Target, flagellar assembly factor FliW: MTTRTMSRPIEATMTDPSLGLPTISMAIPMPGFPGHREFVLVRLNDDGLLYALTSVDDPELRFLVAPPEPFFPEYAPEIDESVFAALNTKDPDRVLLLTVITASKEETTANLLAPIVVDRDSMRAMQTILTGSGYPVRAIMNRAF

Starting minibinder: MKKYVIKYTKEEIIENAEFLKNYFPPYYEKYYKSQKELFEEVYKLFIEILKKRGFTEGEIKRRI

The predicted pose of the binder on its target:
Amino acid sequence: MTTRTMSRPIEATMTDPSLGLPTISMAIPMPGFPGHREFVLVRLNDDGLLYALTSVDDPELRFLVAPPEPFFPEYAPEIDESVFAALNTKDPDRVLLLTVITASKEETTANLLAPIVVDRDSMRAMQTILTGSGYPVRAIMNRAF
Amino acid sequence: MKKYVIKYTKEEIIENAEFLKNYFPPYYEKYYKSQKELFEEVYKLFIEILKKRGFTEGEIKRRI
Repeated sequence: MTTRTMSRPIEATMTDPSLGLPTISMAIPMPGFPGHREFVLVRLNDDGLLYALTSVDDPELRFLVAPPEPFFPEYAPEIDESVFAALNTKDPDRVLLLTVITASKEETTANLLAPIVVDRDSMRAMQTILTGSGYPVRAIMNRAF
Repeated sequence: MKKYVIKYTKEEIIENAEFLKNYFPPYYEKYYKSQKELFEEVYKLFIEILKKRGFTEGEIKRRI
């Protein structure tokens, strides 16, 4: 029998507007958002500093994210090997980090306590909490230069 | 010890930023037009921080 079962849901992958776009696949859903596994990382300017991590399933669900290291040069998180196991990472040197940015009139902050670890080879990712690290949830990016 | 320290050199920071920039499509205005002013303000903040930390304008505009 050559016609029995599609390998995956057609509507989720074949007819979805994001079919031709690269995605990030959450190995474990972000806390508070259990129904959201597939995201597009949309570049918000030509220079690529700032991105919207946007759910394929709900384009109104989006997180402002940026890599933390350019802005926090001393940031050197210790990532538990269980994260790499969940991502099926072959080489920990090939991951990159994203942090959620919160912007307001008074301040812009990065969540350094809970980075999103992305495996560059598979584009699988997960948000991990660095319990005990001392990194802040709201690391202030100075608005008054 | 079952933890890995993630720390990047300046060159690796630039390479990772370039990877993201090249891997994902440019700004998709259809879905994000209403937030443009907010994102431009955050972008200006990021640029000023990077200059203070020693990144050149060329590094910022081409790679970060």

All structures and binding effects described here are computed predictions, not measurements.

## Step 1: E29->Y

Binder loop residue E29 has no assignable contacts, because the starting design cannot be placed reliably on FliW. E29->Y likely favors complex formation and is kept. Y29 only grazes target V42, too little to explain the gain.

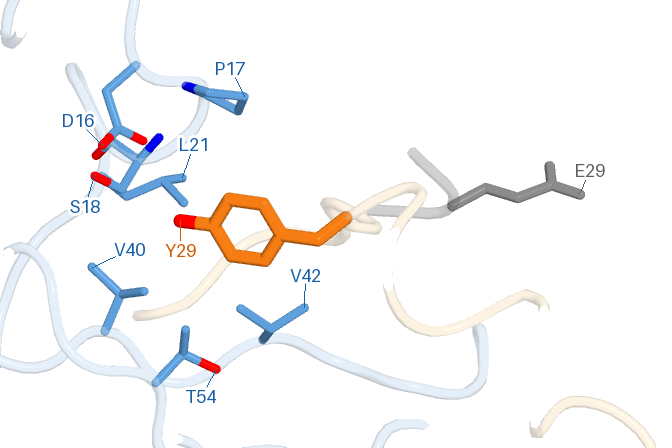
E29->Y, with the old binder overlaid on the new pose: old side chain gray, new orange, and target residues, including L21 and V42, blue. Each close-up shows one of several predicted models, with close polar atoms joined by dashes; the description keeps to bonds found in a majority of the models.

## Step 2: L20->F

L20, in the binder's first helix, rests against target L96. With L20->F, predicted binding drops sharply, so leucine stays. The variant has no reliable pose, suggesting that this hydrophobic site cannot accommodate a bulky, rigid ring.

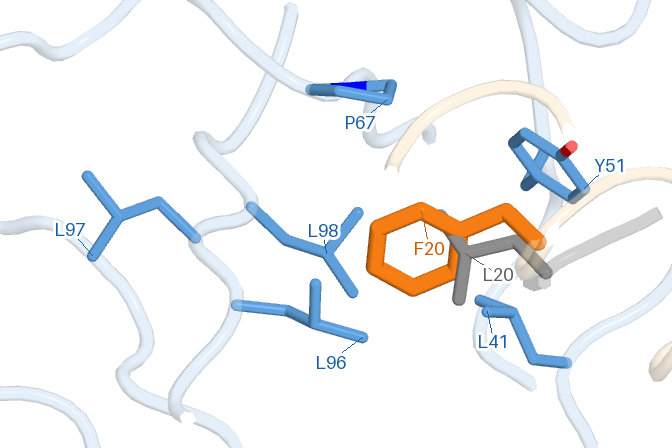
L20->F beside target Y51, P67 and L96.

## Step 3: R63->I

R63, in the binder's third helix, makes no lasting target contact. We'd expect the R63->I variant to bind much more strongly than the best design so far, and it is kept. I63 lies against target L49, and this hydrophobic pairing plausibly anchors the binder's C-terminus. Elsewhere, binder K21 gains a backbone hydrogen bond to target R43, while binder Y32 loses its bond to target T54.

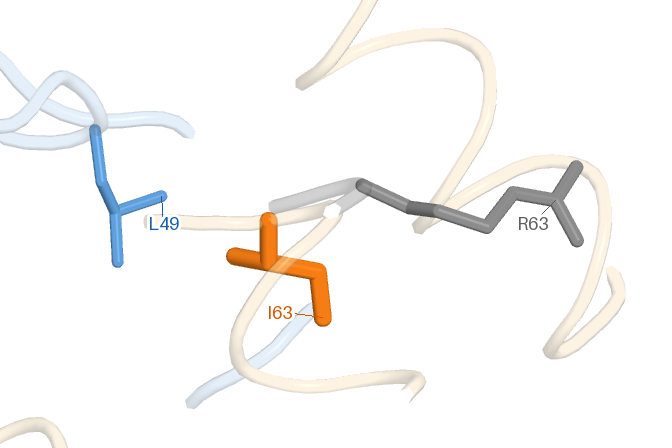
R63->I near target L49, with the old binder overlaid on the new pose.

## Step 4: F24->W

Binder loop residue F24 contacts target P22, T23, I24, V40, L41 and M123. F24->W likely leaves complex formation about unchanged and is not adopted. Tryptophan hydrogen-bonds to the target's P22 backbone but gives up T23 and V40, changes that may cancel.

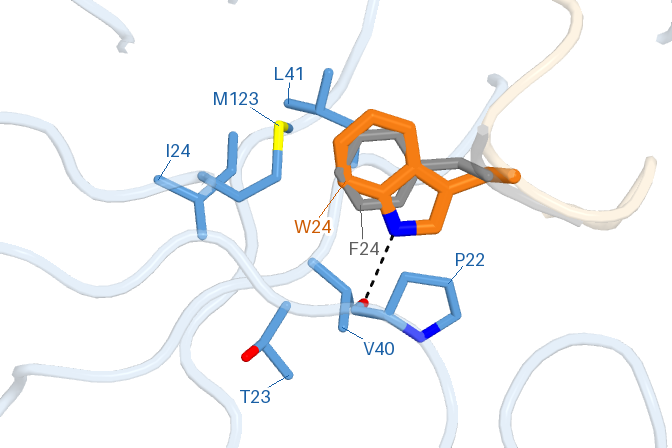
F24->W among target P22, I24, L41 and M123.

## Step 5: V5->K, Y8->R, I64->L

Binder strand residue V5 touches target A76 and E78. In the binder's loops, Y8 contacts target E69 and the V95 backbone, and I64 contacts target D47, G48 and L49. With all three substitutions, predicted binding goes up, and they are carried forward. These contacts persist, and R8 adds a hydrogen bond to the target's D93 backbone. That bond may help, but no substitution can be credited alone.

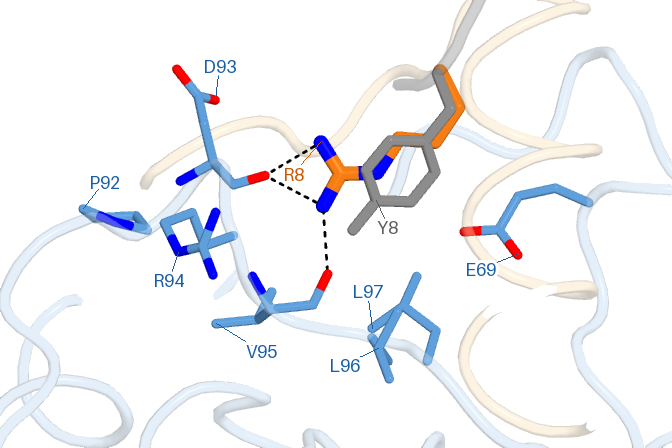
Y8->R beside target E69, D93 and V95.

## Step 6: K7->S

Binder loop residue K7 leans on target A76. For K7->S, we'd expect binding on par with the best design so far, which keeps lysine. Serine hardly reaches A76, while binder R8 gains a salt bridge to target E69. Either the lost packing matters little or the bridge compensates.

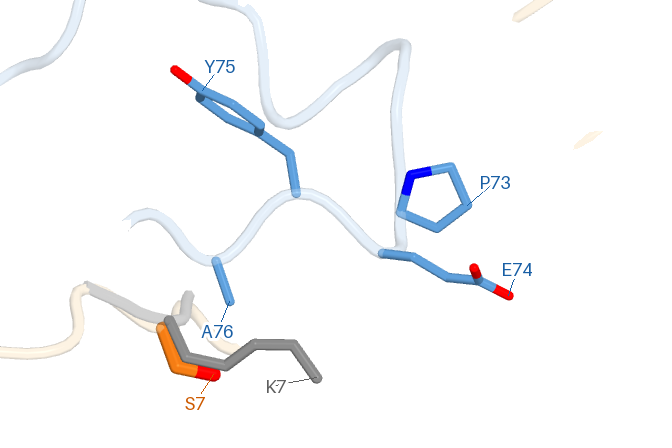
K7->S near target E74 and A76.

## Step 7: I49->W

I49, in the binder's second helix, sits against target F71, M141 and N142. I49->W likely disfavors complex formation strongly and is rejected. The pose shifts, leaving W49 just brushing target R62. The indole is probably too large for the space isoleucine fills.

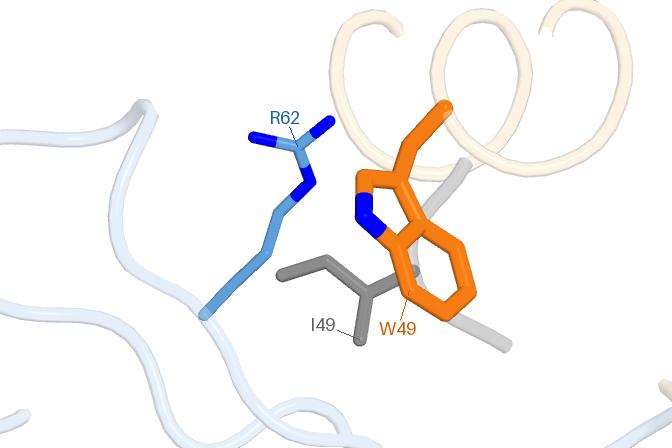
I49->W and target R62, with the old binder overlaid on the new pose.

## Step 8: R8->K, I13->R, Y32->E

Binder R8 contacts target E69, D93 and V95. In the binder's helices, I13 touches target E69 and P70, and Y32 touches target R62. Making these substitutions lowers predicted binding, so none is kept. K8 retains the backbone hydrogen bonds but leaves E69, R13 leaves P70, and E32 has no stable partner. Lost packing may be responsible, though the effects cannot be separated.

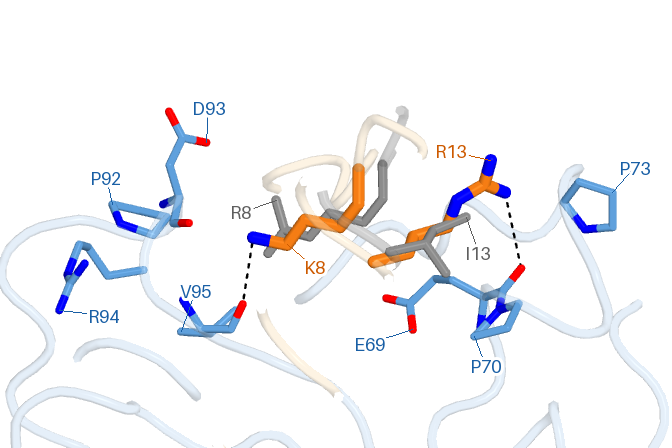
R8->K and I13->R near target E69, P70, D93 and V95.

## Step 9: Q35->F

Q35, in the binder's second helix, has no persistent target contact. We'd expect Q35->F to bind more weakly than the best design so far, and glutamine stays. F35 finds no partner either, so the contacts do not explain the decline.

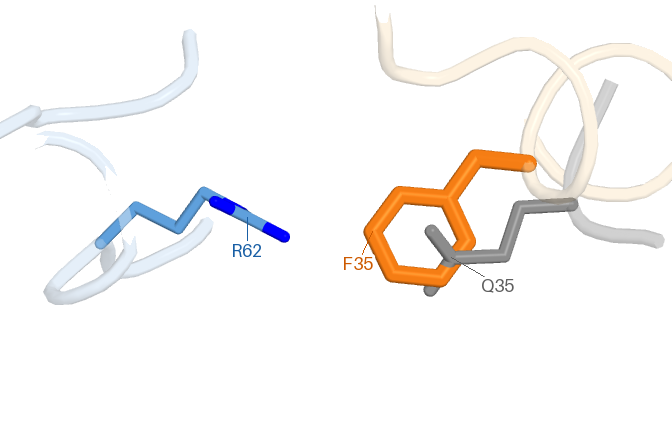
Q35->F with target R62.

## Step 10: K7->Y, Y27->V, L38->Y

Binder K7 touches target A76, loop residue Y27 touches target I10 and L21, and helical L38 touches target A103 and S104. Together, the substitutions likely disfavor complex formation and are dropped. Y7 retains A76, V27 moves to target M14, and Y38 loses S104. Reduced packing is a possible cause, but no single change is isolated.

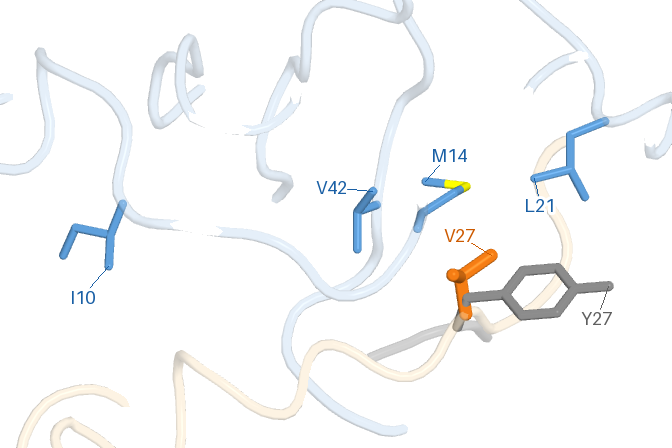
Y27->V among target I10, M14, L21 and V42.

## Step 11: R8->Y, Y23->L, Y32->R

Binder R8 contacts target E69, D93 and V95, first-helix Y23 touches target P22 and M123, and binder Y32 touches target R62. With these substitutions, predicted binding roughly stays put, and they are not adopted. Y8 loses the D93 bond, L23 keeps both partners, and R32 disengages. A new backbone hydrogen bond from binder F24 to target R43 may offset the losses.

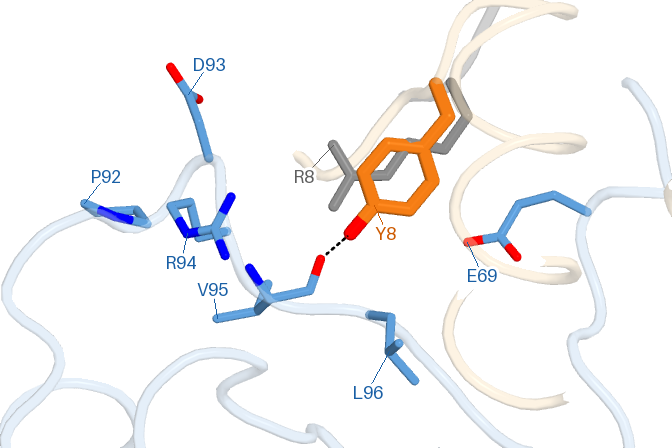
R8->Y beside target E69, D93 and V95.

## Step 12: K7->F, L38->V, R53->S

Binder K7 touches target A76, and binder L38 touches target A103 and S104. Second-helix R53 lies against target F71 and P73, hydrogen-bonding to the F71 backbone. We'd expect this variant to bind more weakly than the best design so far, which stands. V38 keeps its partners, F7 has none, and S53 merely skims target P70. Serine's short reach could account for the decline, although it is not tested alone.

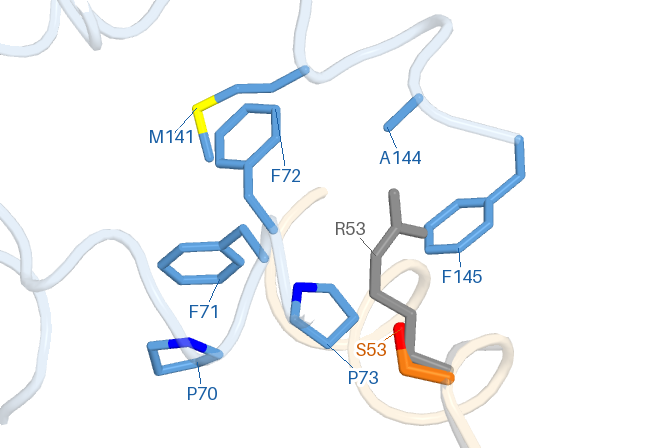
R53->S near target P70, F71 and P73.

## Step 13: Y23->L

Binder Y23, resting on target P22 and M123, now changes alone. Y23->L likely disfavors complex formation and is discarded. Leucine keeps both partners, but binder P25 leaves target P22, and binder Y43 loses its hydrogen bond to target N45. The cost may therefore be indirect, and offset in step 11 by the accompanying substitutions.

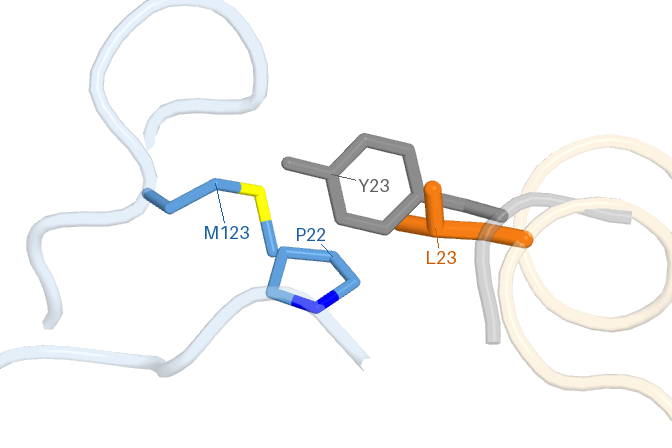
Y23->L beside target P22 and M123.

## Step 14: Y23->N

The same binder tyrosine, against target P22 and M123, becomes asparagine. With Y23->N, predicted binding rises, and the substitution is kept. N23 scarcely meets P22, but binder L20 gains target P67, and the binder's F24 backbone bonds to target R43, while some other contacts lapse. A small polar residue may let its neighbors settle in a way that tyrosine or leucine alone does not.

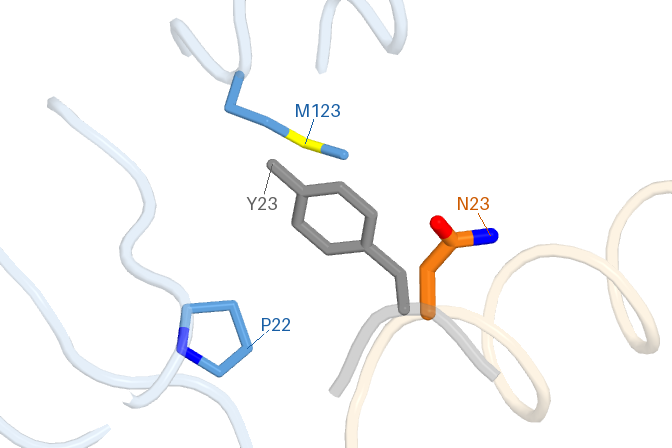
Y23->N beside target P22 and M123.

## Step 15: F24->R, K30->E, Y31->R

Binder F24 now nestles among target P22, L41, Y51 and M123. In the second helix, K30 only grazes target E11, and Y31 grazes target R62 and L64. We'd expect the triple variant to bind more weakly than the best design so far, and it is rejected. R24 moves to target L19, E30 has no stable contact, and R31 brushes target T54 and P59. Vacating the hydrophobic patch is a plausible cause, though not isolated.

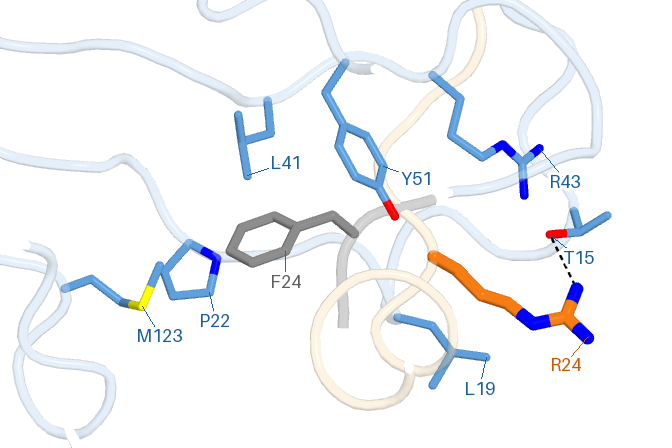
F24->R with target L19, P22, L41, Y51 and M123.

## Step 16: K5->E

Binder strand residue K5 lies against target A76 and E78. K5->E likely has little effect on complex formation, and lysine stays. E5 keeps both contacts despite sharing E78's negative charge, and binder R8 regains its bond to target D93. Charge at position 5 appears to matter little.

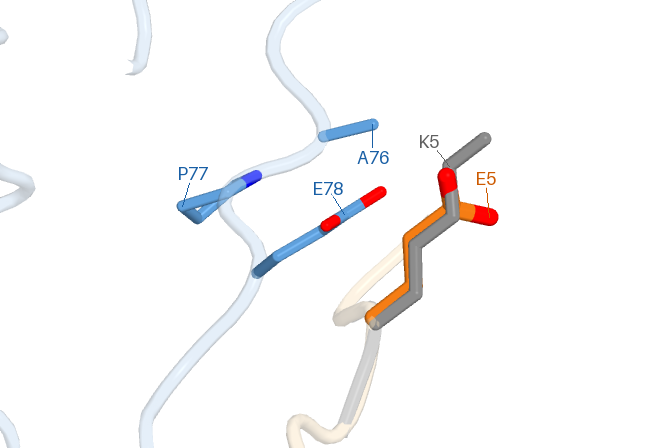
K5->E beside target A76, P77 and E78.

## What the predictions favor

The best design overall carries V5->K, Y8->R, Y23->N, E29->Y, R63->I and I64->L, and is predicted to bind far better than the start.

Final sequence: MKKYKIKRTKEEIIENAEFLKNNFPPYYYKYYKSQKELFEEVYKLFIEILKKRGFTEGEIKRIL

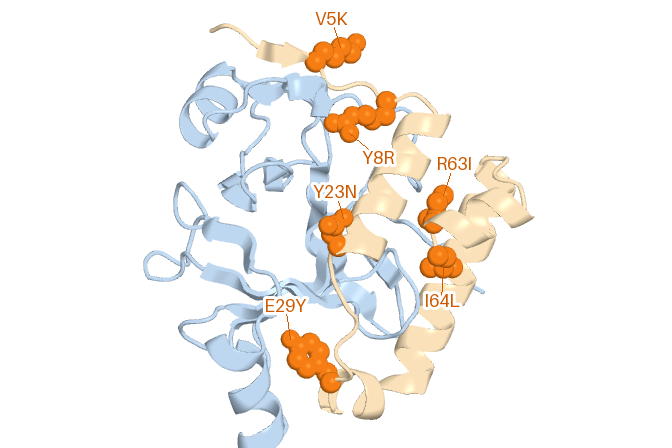
The final complex, with FliW pale blue, the binder pale orange and side chains that differ from the start as orange spheres.

The predictions favor aliphatic side chains of moderate size at FliW's hydrophobic sites: binder L20 against target L96, binder I49 against target F71 and M141, and binder I63 against target L49. Aromatics suit binder position 24, near target P22, L41 and M123, and position 29, where tyrosine ultimately contacts target M14, L44, A52 and R62. At binder position 23, small, polar asparagine is preferred.

Hydrogen bonds to FliW's backbone complete the modelled interface. The binder's N-terminal segment pairs with target P77, I79 and E81, and its central loop pairs with target R43. The long side chains of binder R8 and R53 reach target V95 and F71, respectively, though neither is tested alone. Binder position 5 tolerates either charge, and position 7 tolerates serine.

The predictions argue most strongly against bulky rings at binder positions 20 and 49. They also disfavor E29, R63, F35 and, on its own, L23 in the binder. Combined substitutions suggest, less firmly, avoiding a charge at position 24 or shortened side chains at 27 and 53.